Student: The target is a bacterial formate dehydrogenase: MSGAEPALTYEDEHLIAMAHQIAANMPVDQDVRERMAIHLRTFWTPVMRDRLGSLAIAHPEMVIDDVRDALQRANEGVRR

The starting nanobody is: EVQLVESGGGLVQAGGSLRLSCVASGITLKNNPLAWYRQPPGNERDWVATIYRSSIKYADSVKGRFTVSRDNAKNTLYLQMNSLEPEDTATYYCWDLAVGIWGQGTLVTVSS

The predicted pose of the binder on its target:
Amino acid sequence: MSGAEPALTYEDEHLIAMAHQIAANMPVDQDVRERMAIHLRTFWTPVMRDRLGSLAIAHPEMVIDDVRDALQRANEGVRR
Amino acid sequence: EVQLVESGGGLVQAGGSLRLSCVASGITLKNNPLAWYRQPPGNERDWVATIYRSSIKYADSVKGRFTVSRDNAKNTLYLQMNSLEPEDTATYYCWDLAVGIWGQGTLVTVSS
């Protein structure tokens, strides 16, 4: 863990785990990032997406690239 | 009911090698992002490596010396540690980042 970032809460770890569980359950022969982005846009609140984004910046080793990229796609779609 | 159990730690001389195992029960590791962390004595846990599907990332301090692999048939995550240094002394933990659980740890001591 970086010494400069805030400590993770149980709620933060749970949020990360939920995102990873969703990505891990996507079929491997699909565009995981796009399917994940659709899921995040459809079923996650803006507060949840913003928090996950903050965690991905503060703890980059704890959030996989598929989730990070999917989150960016989801947020771009919302703000267009 | 859901467990990760690390094993394979021990005392080894500098320059030596060890292979750690992390066996899961109650869950399937399959596509989950899995990580190795280590906690040196008296210090905070440090990230070592993460494997997710076919993607593997390593901390700079272990790159080229440590190798992560996964055997889904055995529901087991491995860490091969080569060219060990005294600074690698730590308790090593596996973490399933999709379930959010840690193992109990296995102690690695590297003597000079």

Tutor: All structures and effects on binding here are a prediction model's presumably reasonable guesses, not measurements.

Student: Numbering sequentially along each chain, what does N31F/V99I in the nanobody do?

Tutor: It is predicted to weaken binding, so the start remains the working design. F31 keeps contact with target A24 and reaches V28, but gives up N31's hydrogen bond to the A24 backbone. I99 loses valine's faint contact with target A17. Either loss could contribute.

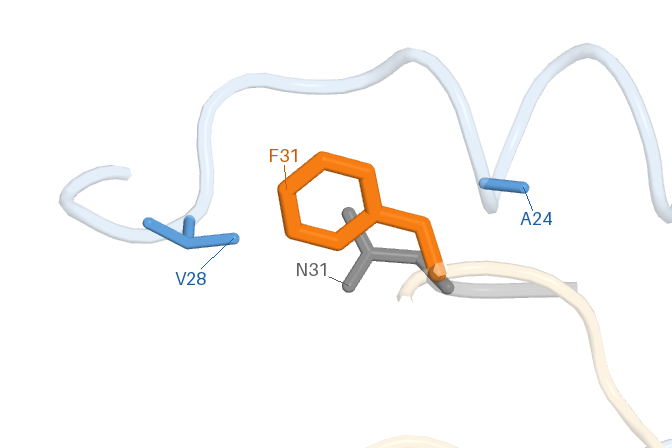
N31F beside target A24 and V28, with the old side chain gray, the new one orange and target residues blue. Here and below, any dashes link polar atoms that lie close in one sampled model; the text goes by what most predictions agree on, which may be fewer bonds.

Student: What about L97G/A98T?

Tutor: The modelled interface improves, and this becomes the working design. G97 gives up leucine's packing against target H20 and M62 but keeps the backbone hydrogen bond to H20. T98 still rests against target H20 and Q21 and adds a backbone hydrogen bond to Q21, while binder N31 loses its packing with A24. Glycine's flexibility may help CDR3 settle against the helix.

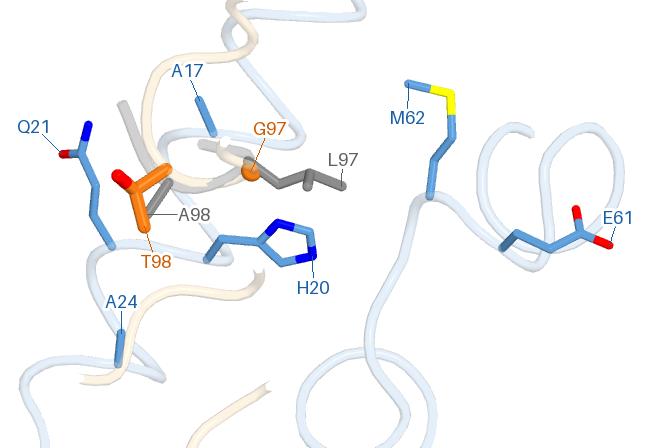
L97G/A98T with target H20, Q21 and M62.

Student: How does P33V/Y52H fare?

Tutor: It is a better predicted binder, and both changes are kept. V33 lies against target H20 and I64, as proline does. H52 retains target I64 but drops tyrosine's contacts with A24 and D66, including the D66 hydrogen bond. The benefit may be indirect: binder N31 regains target A24, and framework W102 gains a hydrogen bond to target E13.

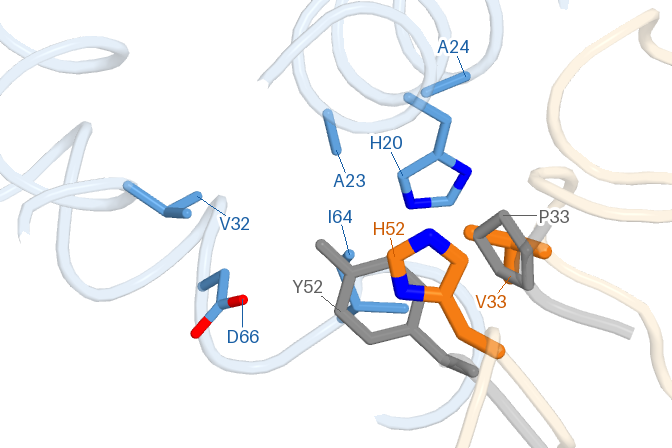
P33V/Y52H among target H20, A24, I64 and D66.

Student: And R53W/G97S?

Tutor: That scores far below the working design. The nanobody cannot be placed reliably, so its new contacts are unknown. The changes remove R53, which hydrogen-bonds to the target backbone at A23, A24 and M26, and add a side chain where G97 meets target H20.

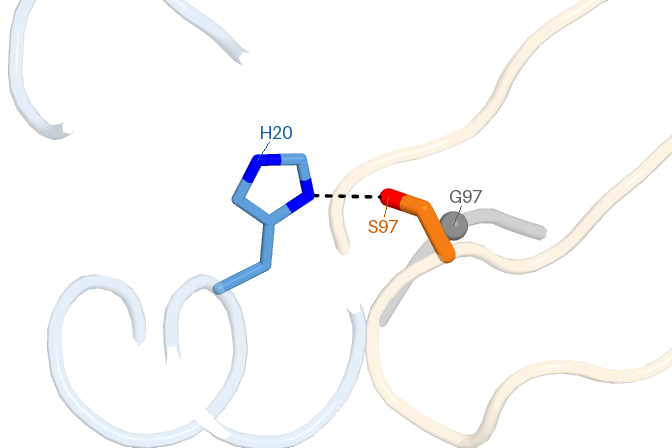
G97S next to target H20.

Student: What happens with R53K/K57G?

Tutor: It is predicted to destabilize the complex greatly, and no dependable arrangement emerges. Lysine keeps the charge at binder position 53 but lacks arginine's broad hydrogen-bonding group. G57 cannot form K57's salt bridge with target D65. The two effects cannot be separated here.

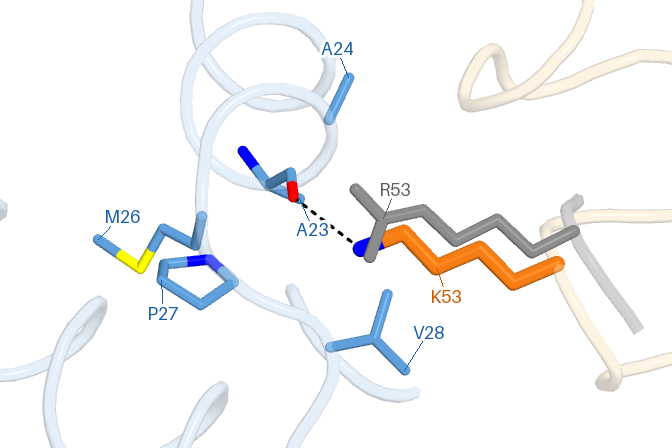
R53K near target A23, A24, M26 and V28.

Student: What does the round with K57Y/G97N show?

Tutor: A much poorer predicted binder, with an uncertain position on the target. Tyrosine offers no positive charge to target D65, and asparagine may constrain the binder's backbone beside target H20, though both explanations rest on the old contacts alone.

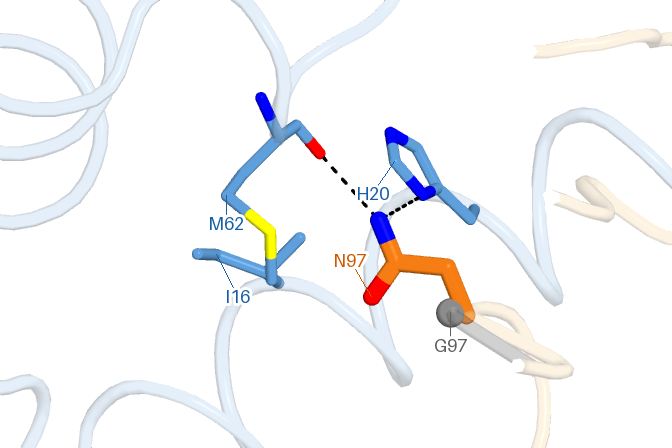
G97N with target I16, H20 and M62.

Student: How about G97L/G100Y?

Tutor: The modelled interface deteriorates sharply. L97 keeps the backbone hydrogen bond to target H20, and Y100 presses against target E13, which glycine only grazes. However, binder W102 loses its hydrogen bond to E13, and R53 loses its bond to target A23. The added bulk may shift the whole nanobody.

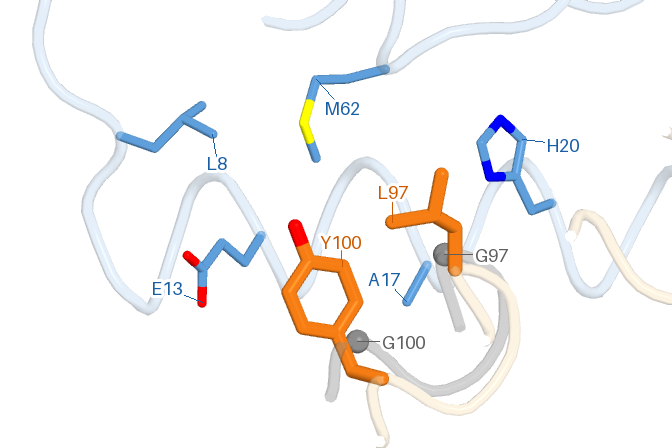
G97L/G100Y among target E13, A17, H20 and M62.

Student: Where does N31Y/K57H land?

Tutor: Far below the working design, without a trustworthy binding geometry. Histidine is mostly neutral, so it probably substitutes poorly for lysine opposite target D65. Tyrosine also puts a large ring where the small N31 meets target A24.

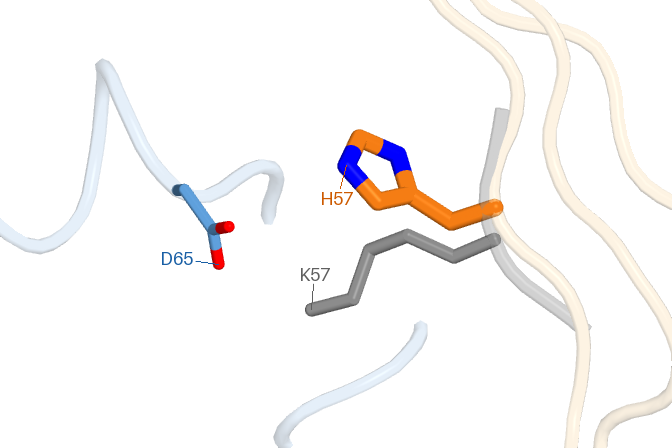
K57H opposite target D65.

Student: What is the prediction for V33M/G97F?

Tutor: It is predicted to weaken binding greatly, and the placement is unresolved. Binder V33 and G97 both meet target H20, so enlarging them together may crowd that part of the helix.

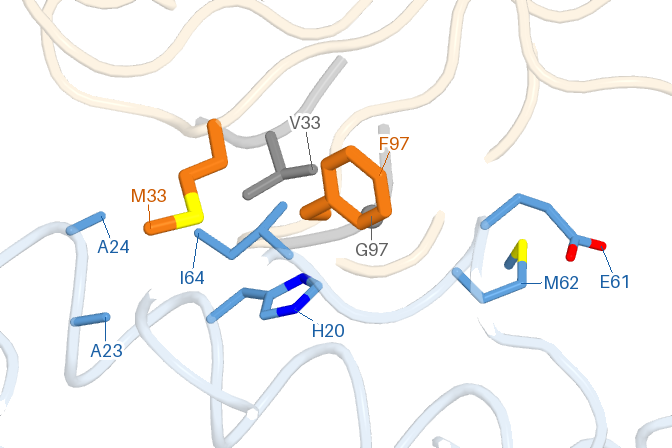
V33M/G97F around target H20, M62 and I64.

Student: And T98S/G100E?

Tutor: This too scores far below the working design, with no reliable contacts to inspect. Serine lacks the methyl group that may help T98 fit against target H20 and Q21. Glutamate brings a negative charge near target E13, where repulsion is plausible.

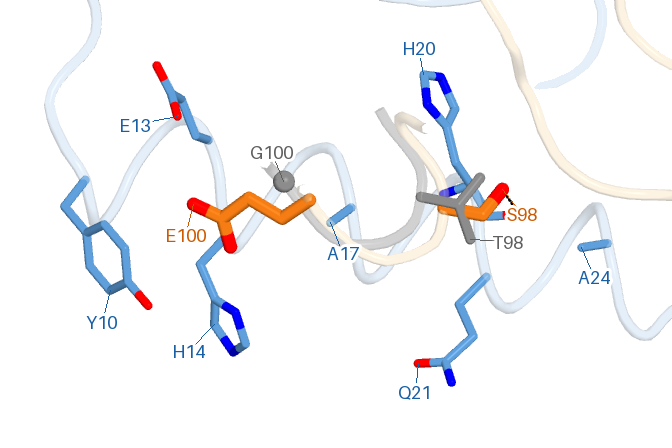
T98S/G100E with target E13, A17, H20 and Q21.

Student: What comes of R53W/G100A?

Tutor: Predicted binding is about unchanged, and the working design stays. W53 only brushes target A23, losing arginine's backbone hydrogen bonds and its contact with target V28. A100 gains packing against target E13 and H14, which may compensate. R53 is thus replaceable in at least this combination, which casts suspicion on serine in the earlier R53W/G97S pair.

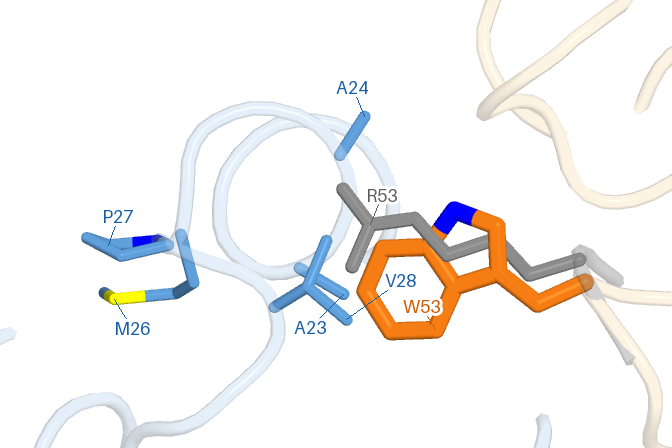
R53W beside target A23, A24, M26 and V28.

Student: What does N31K/S55D do?

Tutor: It is predicted to strengthen binding, and both changes enter the working design. The contacts do not explain the gain: K31 sits against target A24 just as asparagine does, and neither serine nor aspartate at binder position 55 touches the target consistently.

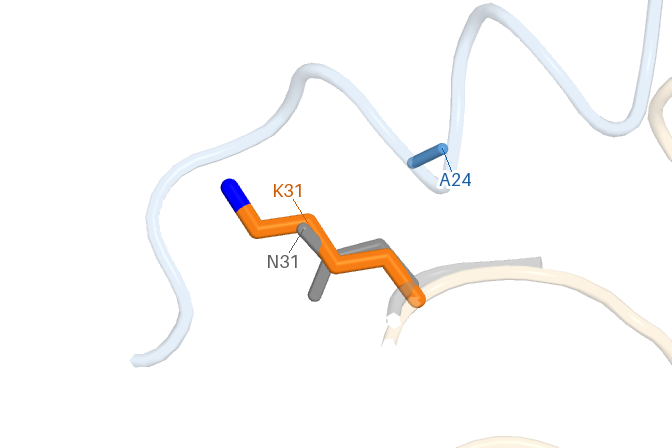
N31K next to target A24.

Student: How does N32W/H52G compare with that?

Tutor: It is a far poorer predicted binder, and its docking is uncertain. Glycine removes the binder side chain that covers target I64. Tryptophan may also be too large at a position where N32 only skims target A24.

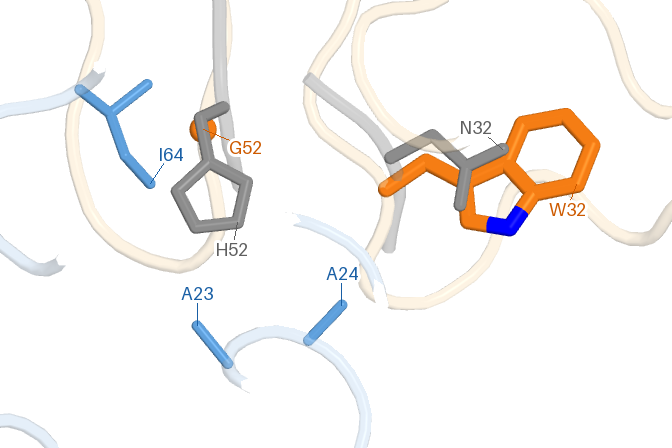
N32W/H52G with target A23, A24 and I64.

Student: What about K31N/H52Y, which restores those starting residues?

Tutor: The modelled interface deteriorates. N31 has only a light contact with target A24, and Y52 meets I64 without recovering its earlier hydrogen bond to target D66. Binder R53 switches its hydrogen bond from the backbone of target A23 to that of A24. K57 is no longer close to the like-charged target R68, but any relief is apparently insufficient.

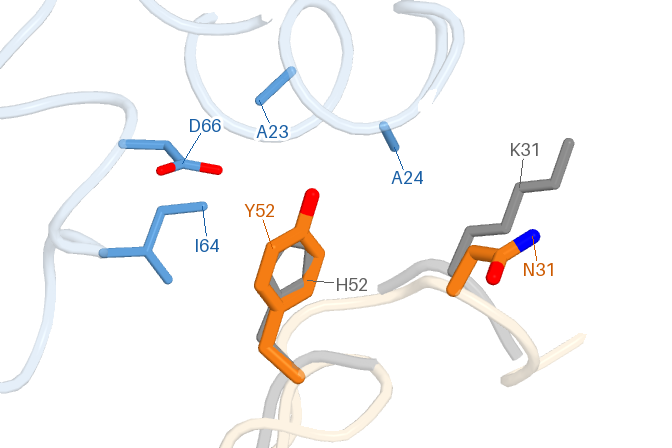
K31N/H52Y among target A23, A24, I64 and D66.

Student: And the round with K31M/R53M?

Tutor: That pair is predicted to destabilize the complex severely. M31 scarcely reaches target A24, and M53 loses both the hydrogen bond to target A23 and the contact with V28. Binder D55 also ends up near target D65, where the negative charges may repel.

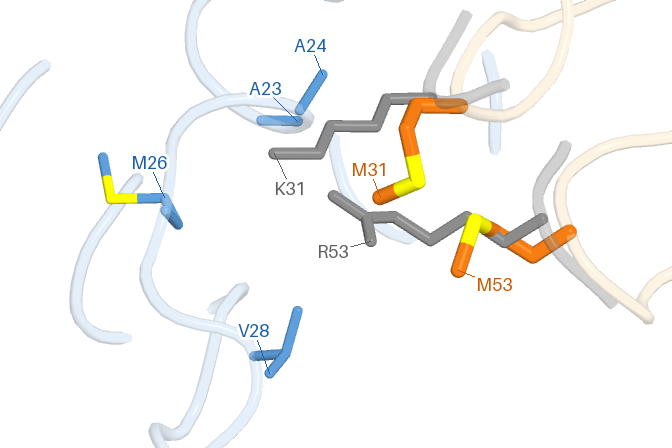
K31M/R53M near target A23, A24 and V28.

Student: How does K31F/G97S turn out?

Tutor: It scores far below the working design. F31 touches target A24 and V28. S97 hydrogen-bonds to target H20, but glycine's backbone bond is gone, as is the bond from binder W102 to target E13. A disturbed CDR3 is a plausible cause, although F31 may share responsibility.

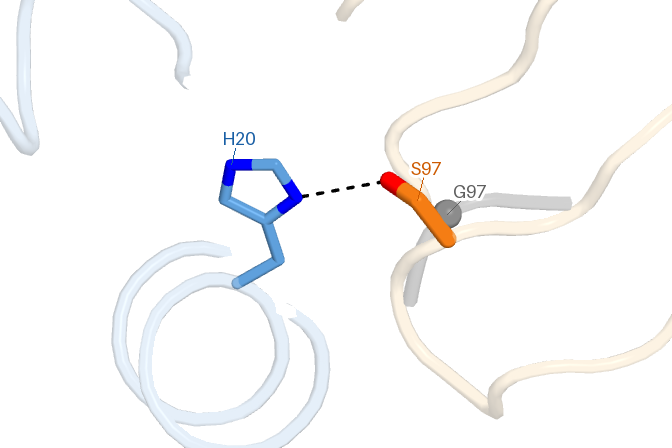
G97S beside target H20.

Student: What about K31R/R53G?

Tutor: It is a poorer predicted binder and is not kept. R31 gains a hydrogen bond to the backbone of target A24, but G53 loses the A23 and V28 contacts, and binder D55 again approaches target D65. The new bond may explain why the decline is smaller than with the methionines.

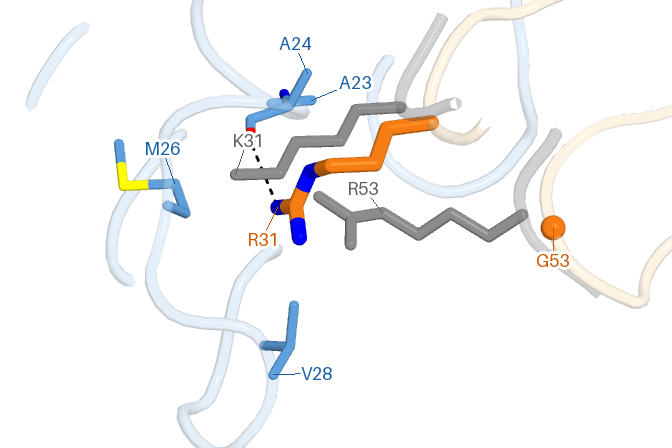
K31R/R53G with target A23, A24 and V28.

Student: Which design is best overall?

Tutor: The one carrying N31K/P33V/Y52H/S55D/L97G/A98T. It scores far above the start and has a confidently modelled interface. Its sequence is: EVQLVESGGGLVQAGGSLRLSCVASGITLKKNVLAWYRQPPGNERDWVATIHRSDIKYADSVKGRFTVSRDNAKNTLYLQMNSLEPEDTATYYCWDGTVGIWGQGTLVTVSS

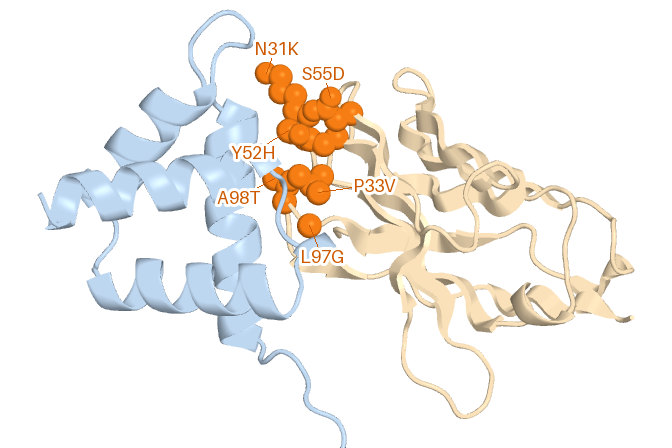
The whole final complex, with the target pale blue, the binder pale orange and side chains that differ from the start as orange spheres.

Student: So what does this target want from a binder?

Tutor: The predictions favor a compact CDR3 against target H20 and Q21, with glycine at 97 and threonine at 98 supplying backbone hydrogen bonds. They favor moderately sized side chains around target I64, namely V33 and H52, and a positive K57 opposite target D65. The binder's aromatics complete the modelled interface, though none of these is varied: Y37 and W47 meet target E61, W95 meets I16 and M62, and W102 hydrogen-bonds to E13.

Toward target A23, A24 and V28, the predictions favor lysine at binder position 31 and an arginine at 53 that can bond to the backbone, although tryptophan at 53 is tolerated alongside A100. D55 is carried along with no clear role.

They disfavor designs that replace G97, remove the charge at 57, strip the side chain from 52, or put large aromatics at 31 or 32. At 100, alanine appears acceptable, while designs with tyrosine or glutamate score far lower. Every round pairs its changes, so each preference for a single position remains an inference.